The target was TusB, a subunit of a bacterial sulfurtransferase complex.

Target sequence: MLVLIKSSPDTDEGRRGLKMARDLSADIVFLQDGVYFALSEMIDGFCGTAYATEEDLALRGLRDRVNGVKVVGWEELVDMMADEEKVIGAI

Starting nanobody, numbered sequentially along the chain: DVQLVESGGGVVQPGGSLRLSCVASGYTSSWLLQGWYRQAPGKEREKVAHIYSSGGTKYADSAKGRFTISRDESKNTVYLQMNSLRPEDTAAYYCRAISDDSYEDYWGQGTLVTVSS

All structures and binding effects described here were predicted by computation, and none was measured.

The first candidate, R96N+I98L, ranked worse than the starting nanobody. In the binder's CDR3, R96 had rested against target A82 and hydrogen-bonded to its backbone, while I98 packed against target M81. After the swaps, the binder could not be placed with confidence. Asparagine may have been too short to reach that backbone, but the two swaps could not be judged separately.

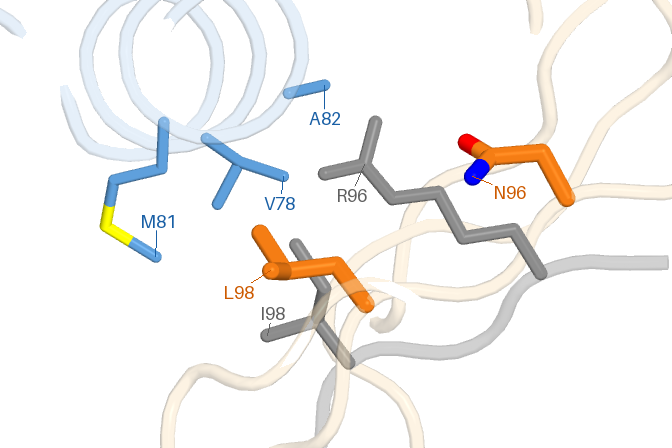
R96N+I98L near target V78, M81 and A82, with old side chains in gray, new ones in orange and target residues in blue. Each close-up shows one of several predicted models, with close polar atoms joined by dashes; the description keeps to bonds found in a majority of the models.

H50K, in CDR2, was computed to be unfavorable. The histidine had hydrogen-bonded to target D79, and the lysine variant had no reliable pose. A positive charge seems a natural partner for aspartate, but a compact ring may have suited this spot better than a long, flexible chain.

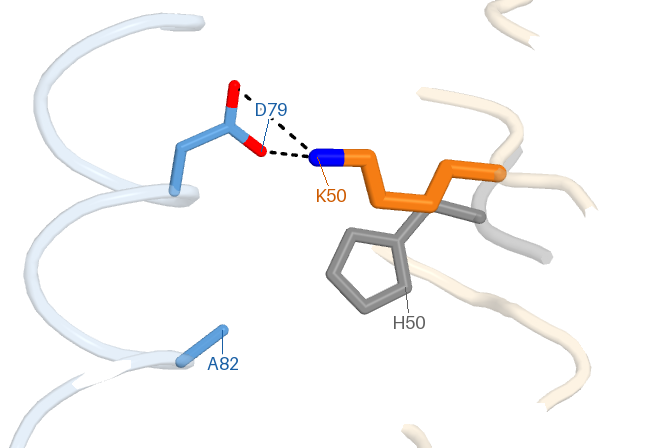
H50K beside target D79 and A82.

With R96K+I98P, the modelled interface deteriorated. The placement became uncertain, so neither the bond to target A82 nor the packing on M81 could be confirmed. Lysine keeps arginine's charge without its broad hydrogen-bonding head, and proline constrains the backbone, so either could have unsettled CDR3.

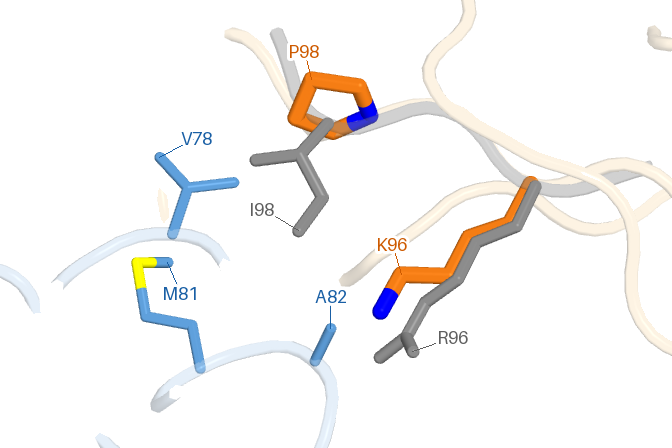
R96K+I98P overlaid on the earlier pose, near target V78, M81 and A82.

I98V+Y103R was a predicted loss. In CDR3, Y103 had lain against target L31 and A90 and hydrogen-bonded to Q32. No dependable pose emerged, but putting a charge beside nonpolar residues while shortening the side chain facing target M81 was plausibly costly.

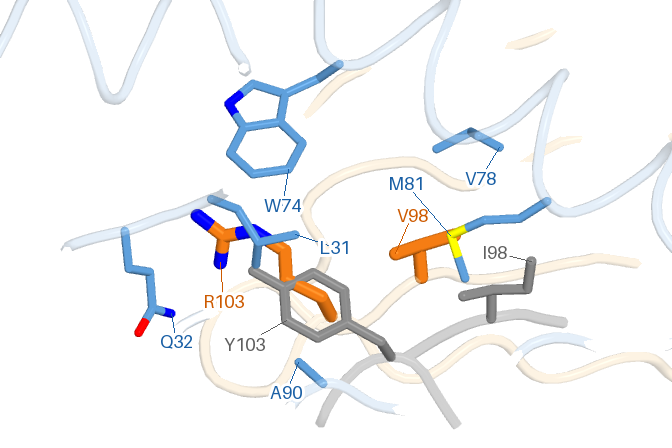
I98V+Y103R among target L31, Q32, W74, M81 and A90.

S54G+R96Q also ranked worse, with its binding geometry unresolved. Glycine removed the CDR2 hydroxyl that had bonded to target E75, and glutamine replaced the arginine that had reached the A82 backbone. Separate polar anchors may have been weakened at once.

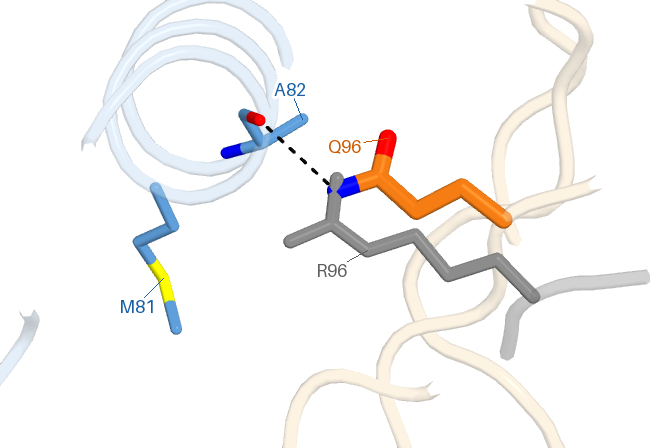
R96Q near target M81 and A82.

Y52F+R96T+Y103P was predicted to be damaging. In CDR2, Y52 had packed against target E75 and D79 and hydrogen-bonded to D79, a bond that phenylalanine cannot make. The other swaps removed large CDR3 side chains that had touched the target. Without a trustworthy pose, the loss could not be traced to any one of them.

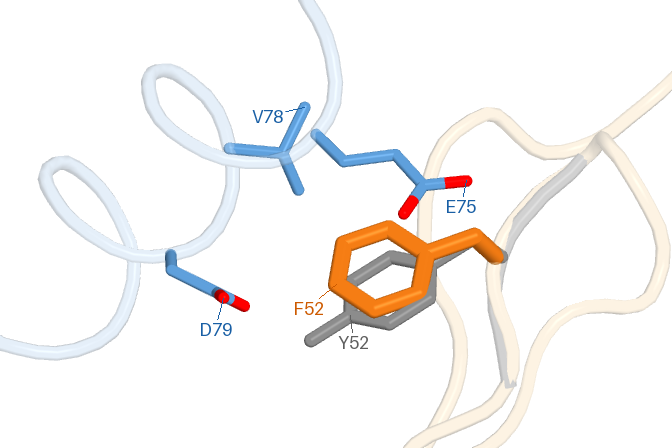
Y52F overlaid on the earlier pose, beside target E75, V78 and D79.

The modelled interface deteriorated with Y52F+S54T+R96H as well. These swaps altered the binder's hydrogen-bond partners for target D79, E75 and A82, respectively, and the placement was again unreliable. Every candidate lacking R96 had fared poorly, although none had changed it alone.

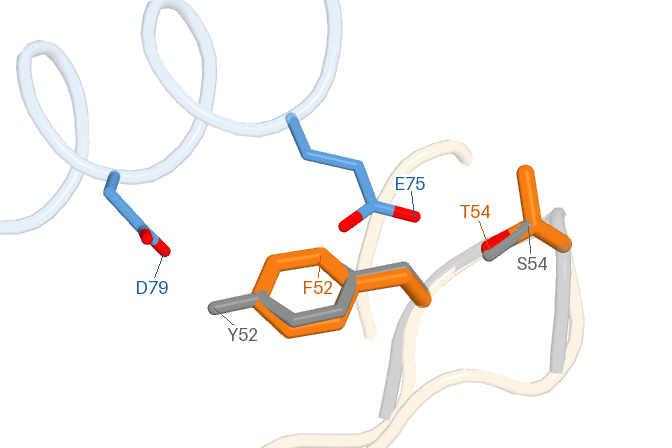
Y52F+S54T overlaid on the earlier pose, beside target E75 and D79.

Y52R+I98D+Y103M was computed to be unfavorable, leaving the starting nanobody as the working design. No convincing pose was found. Arginine might have complemented target E75 and D79, but aspartate put a charge where isoleucine had met the nonpolar M81, and methionine removed the ring beside target L31.

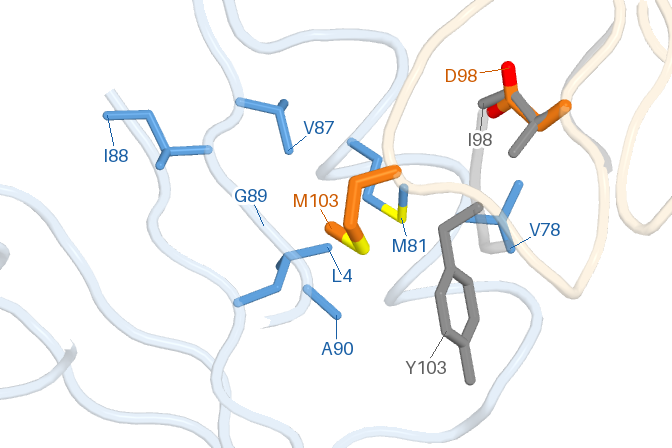
I98D+Y103M overlaid on the earlier pose, near target L4, V78, M81, V87 and A90.

D100E+Y103F ranked far better and became the working design. Position 100, in CDR3, made no steady contact before or after. F103 gave up the tyrosine's contacts with target Q32 and A90 and settled against L4, L31 and W74. Losing the hydroxyl probably let the ring fit this hydrophobic patch, although the swap was not tested alone.

Elsewhere, the binder's CDR1 residues L32 and L33 picked up target M81 and A82, respectively, and framework Y37 bonded to the A82 backbone. In exchange, L33 left target V78, H50 lost its bond to D79, and Y52 stopped packing against E75.

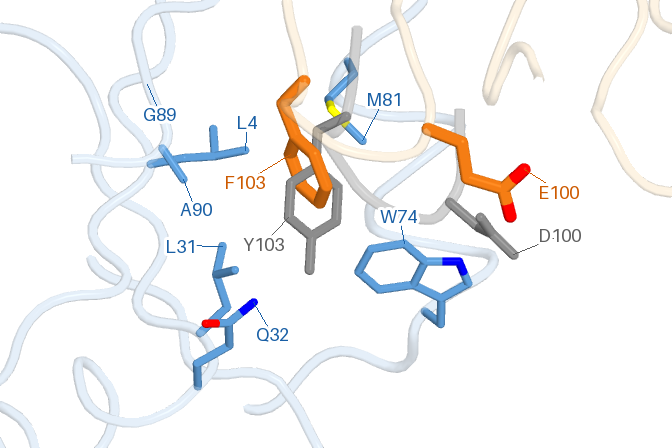
D100E+Y103F, with target L4, L31, Q32, W74, M81 and A90.

K47R, in the framework, produced a large predicted loss. Both lysine and arginine formed a salt bridge with target D83, but the pose shifted. Binder L33, Y37 and H50 all lost their contacts with target A82, while the earlier contacts with V78, D79 and E75 returned. The bulkier arginine may have kept its salt bridge at the expense of the fit around A82.

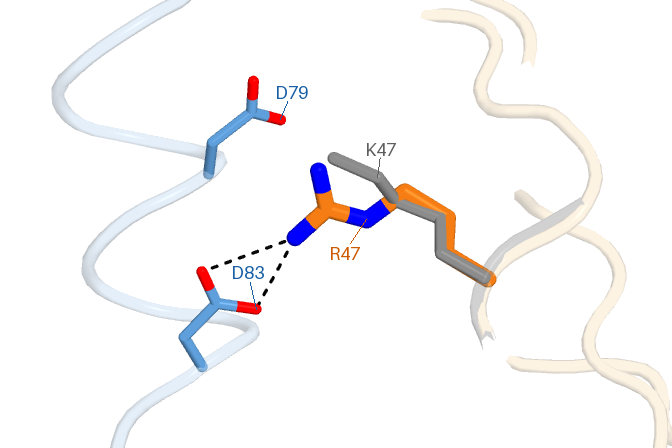
K47R near target D79 and D83, with the old binder overlaid on the new pose.

F103A+D105T ranked worse than the working design. Alanine lost the ring's packing against target L4, L31 and W74, only grazing M81, V87 and G89. In CDR3, D105 had rested on target V87 and hydrogen-bonded to its backbone, whereas threonine made no lasting contact. The pose shifted away from the same A82 contacts, suggesting that these CDR3 residues had helped hold the binder in register.

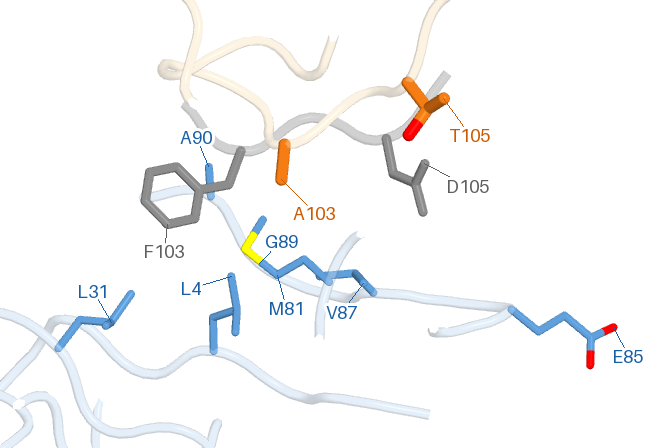
F103A+D105T among target L4, L31, M81, V87, G89 and A90.

Y52F+F103A was predicted to be damaging. F52 kept the tyrosine's packing on target V78 but lost its bond to D79, and A103 merely brushed L4, V87, G89 and A90. Binder K58 gained packing on target D79, while binder L32 left V78. Emptying the hydrophobic patch was a likely cost, though not an isolated one.

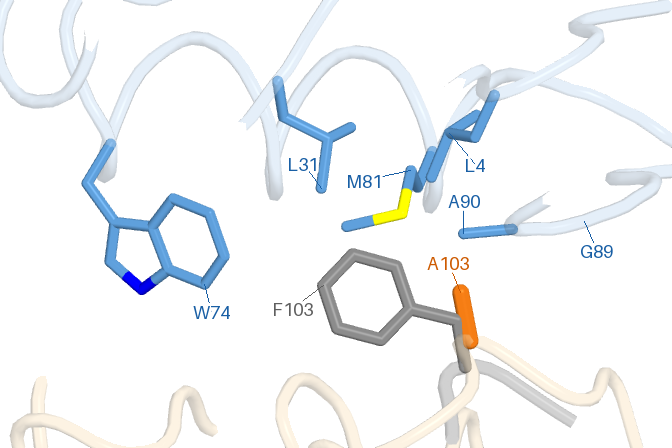
F103A facing target L4, L31, W74, M81, G89 and A90.

With R45T+D105S, the modelled interface deteriorated. Framework R45 had only skimmed target E85, and neither replacement made a steady contact. The hold on the target's V87 backbone disappeared, and the A82 contacts again gave way to the earlier arrangement. As with threonine, this suggested that a small hydroxyl side chain could not stand in for D105.

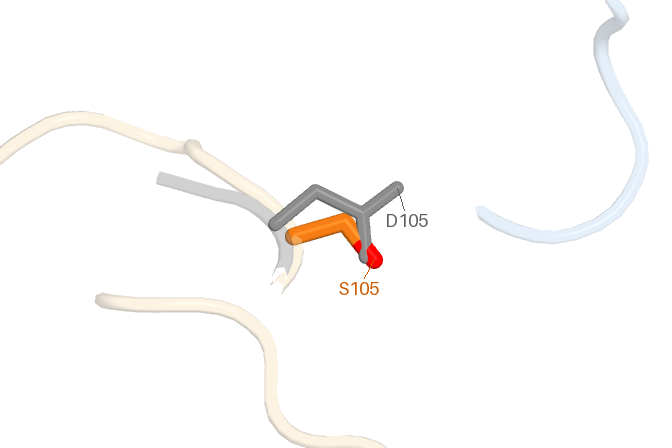
D105S, with the old binder overlaid on the new pose and no target residue close enough to be drawn.

R45S+Y52F+F103V was computed to be unfavorable. S45 stayed in marginal contact with target E85, and F52 again packed on V78 without bonding to D79. V103 reached target L4 and A90 but not L31 or W74, hinting that the patch needed size as well as hydrophobicity.

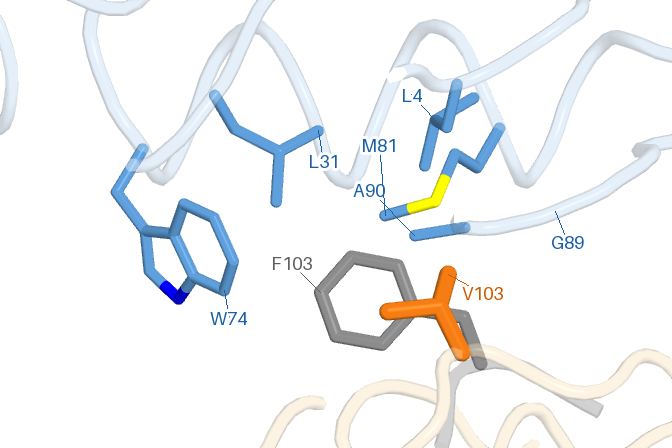
F103V facing target L4, L31, W74, M81 and A90.

S53G was predicted to be tolerated, ranking about the same, and was not carried forward. Neither serine nor glycine at this CDR2 position touched the target steadily, which fitted the neutral result.

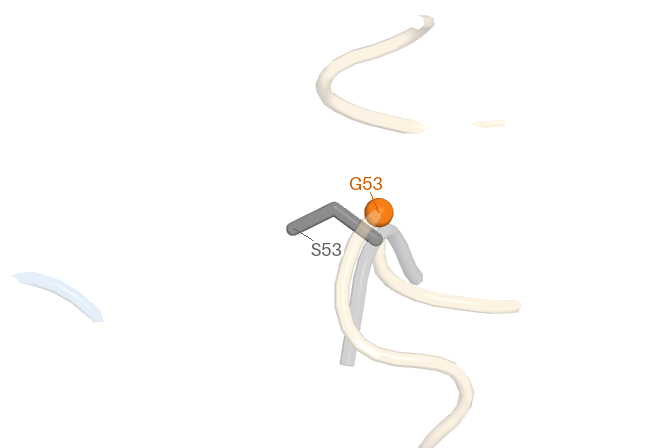
S53G, with no target residue close enough to be drawn.

Y52S was predicted to be advantageous and joined the working design. The tyrosine's packing on target V78 and bond to D79 were replaced by a hydrogen bond from serine to E75. Binder H50 regained its bond to D79, and binder L33 added packing on V78 and M81, this time without sacrificing the A82 contacts. A smaller side chain may have let its neighbors settle closer while still offering a hydroxyl, whereas phenylalanine had kept the bulk without the hydroxyl.

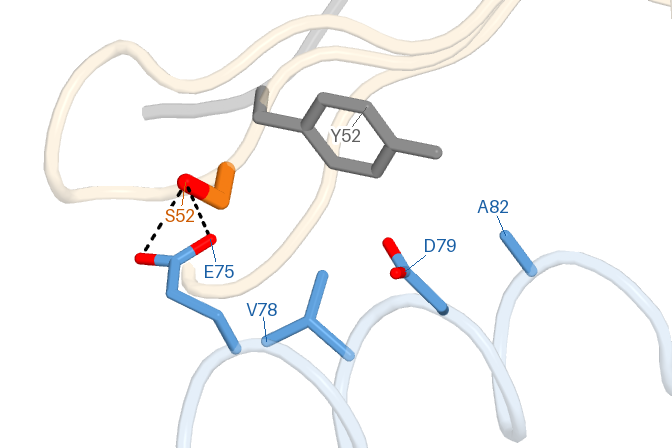
Y52S beside target E75, V78, D79 and A82.

With L32A+G56R+E104A, the modelled interface improved, and all three swaps were kept. In CDR2, G56 had made no steady contact, but R56 formed salt bridges with target E75 and D79, packed against E75 and bonded to its backbone. A32 retained target W74 while giving up V78 and M81, and position 104 in CDR3 only grazed G89 either way. Binder S53 gained a hydrogen bond to W74, and E100 now packed against it. Charge pairing by R56 was an attractive explanation, but no candidate separated it from the alanine swaps.

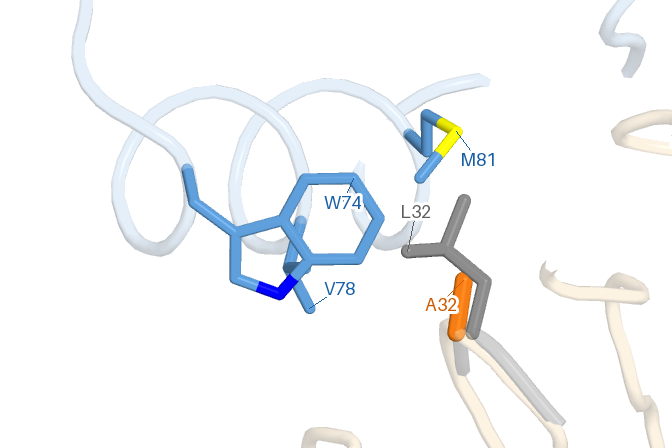
L32A near target W74, V78 and M81.

This was the best design overall. It carried L32A+Y52S+G56R+D100E+Y103F+E104A, had a confidently predicted interface and ranked far better than the start.

Final sequence: DVQLVESGGGVVQPGGSLRLSCVASGYTSSWALQGWYRQAPGKEREKVAHISSSGRTKYADSAKGRFTISRDESKNTVYLQMNSLRPEDTAAYYCRAISEDSFADYWGQGTLVTVSS

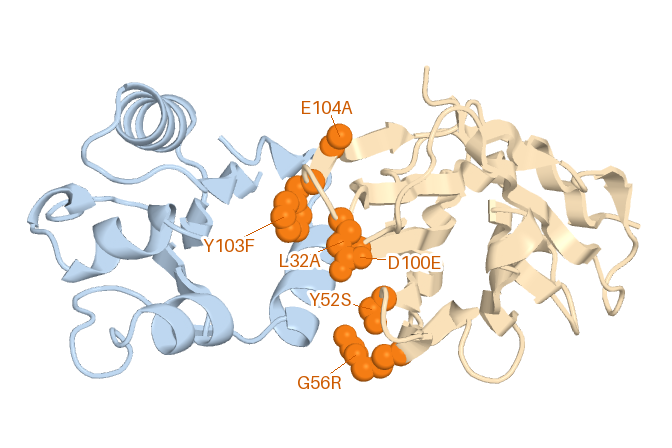
The final complex, with the target in pale blue, the binder in pale orange and side chains that differ from the start as orange spheres.

For this target, the predictions favored nonpolar packing supported by well-placed polar contacts. The patch of target L4, L31, W74 and M81 suited phenylalanine at binder position 103, with L33 and I98 covering nearby V78, M81, A82 and V87. The acidic target residues E75 and D79 suited a CDR2 with histidine at 50, serines at 52 and 54, and positive side chains at 56 and 58. Binder Y37, R96, S102 and D105 bonded to the target's backbone between M81 and A90, while K47 and R45 paired with D83 and E85.

The clearest swaps to avoid were H50K and K47R, each unfavorable on its own despite offering a positive charge to a target aspartate. With less certainty, because the swaps came in combinations, the predictions also argued against shrinking F103, putting phenylalanine at 52, or replacing R96, I98 or D105. They favored adding contacts to the target's acidic helix while preserving the fit around A82.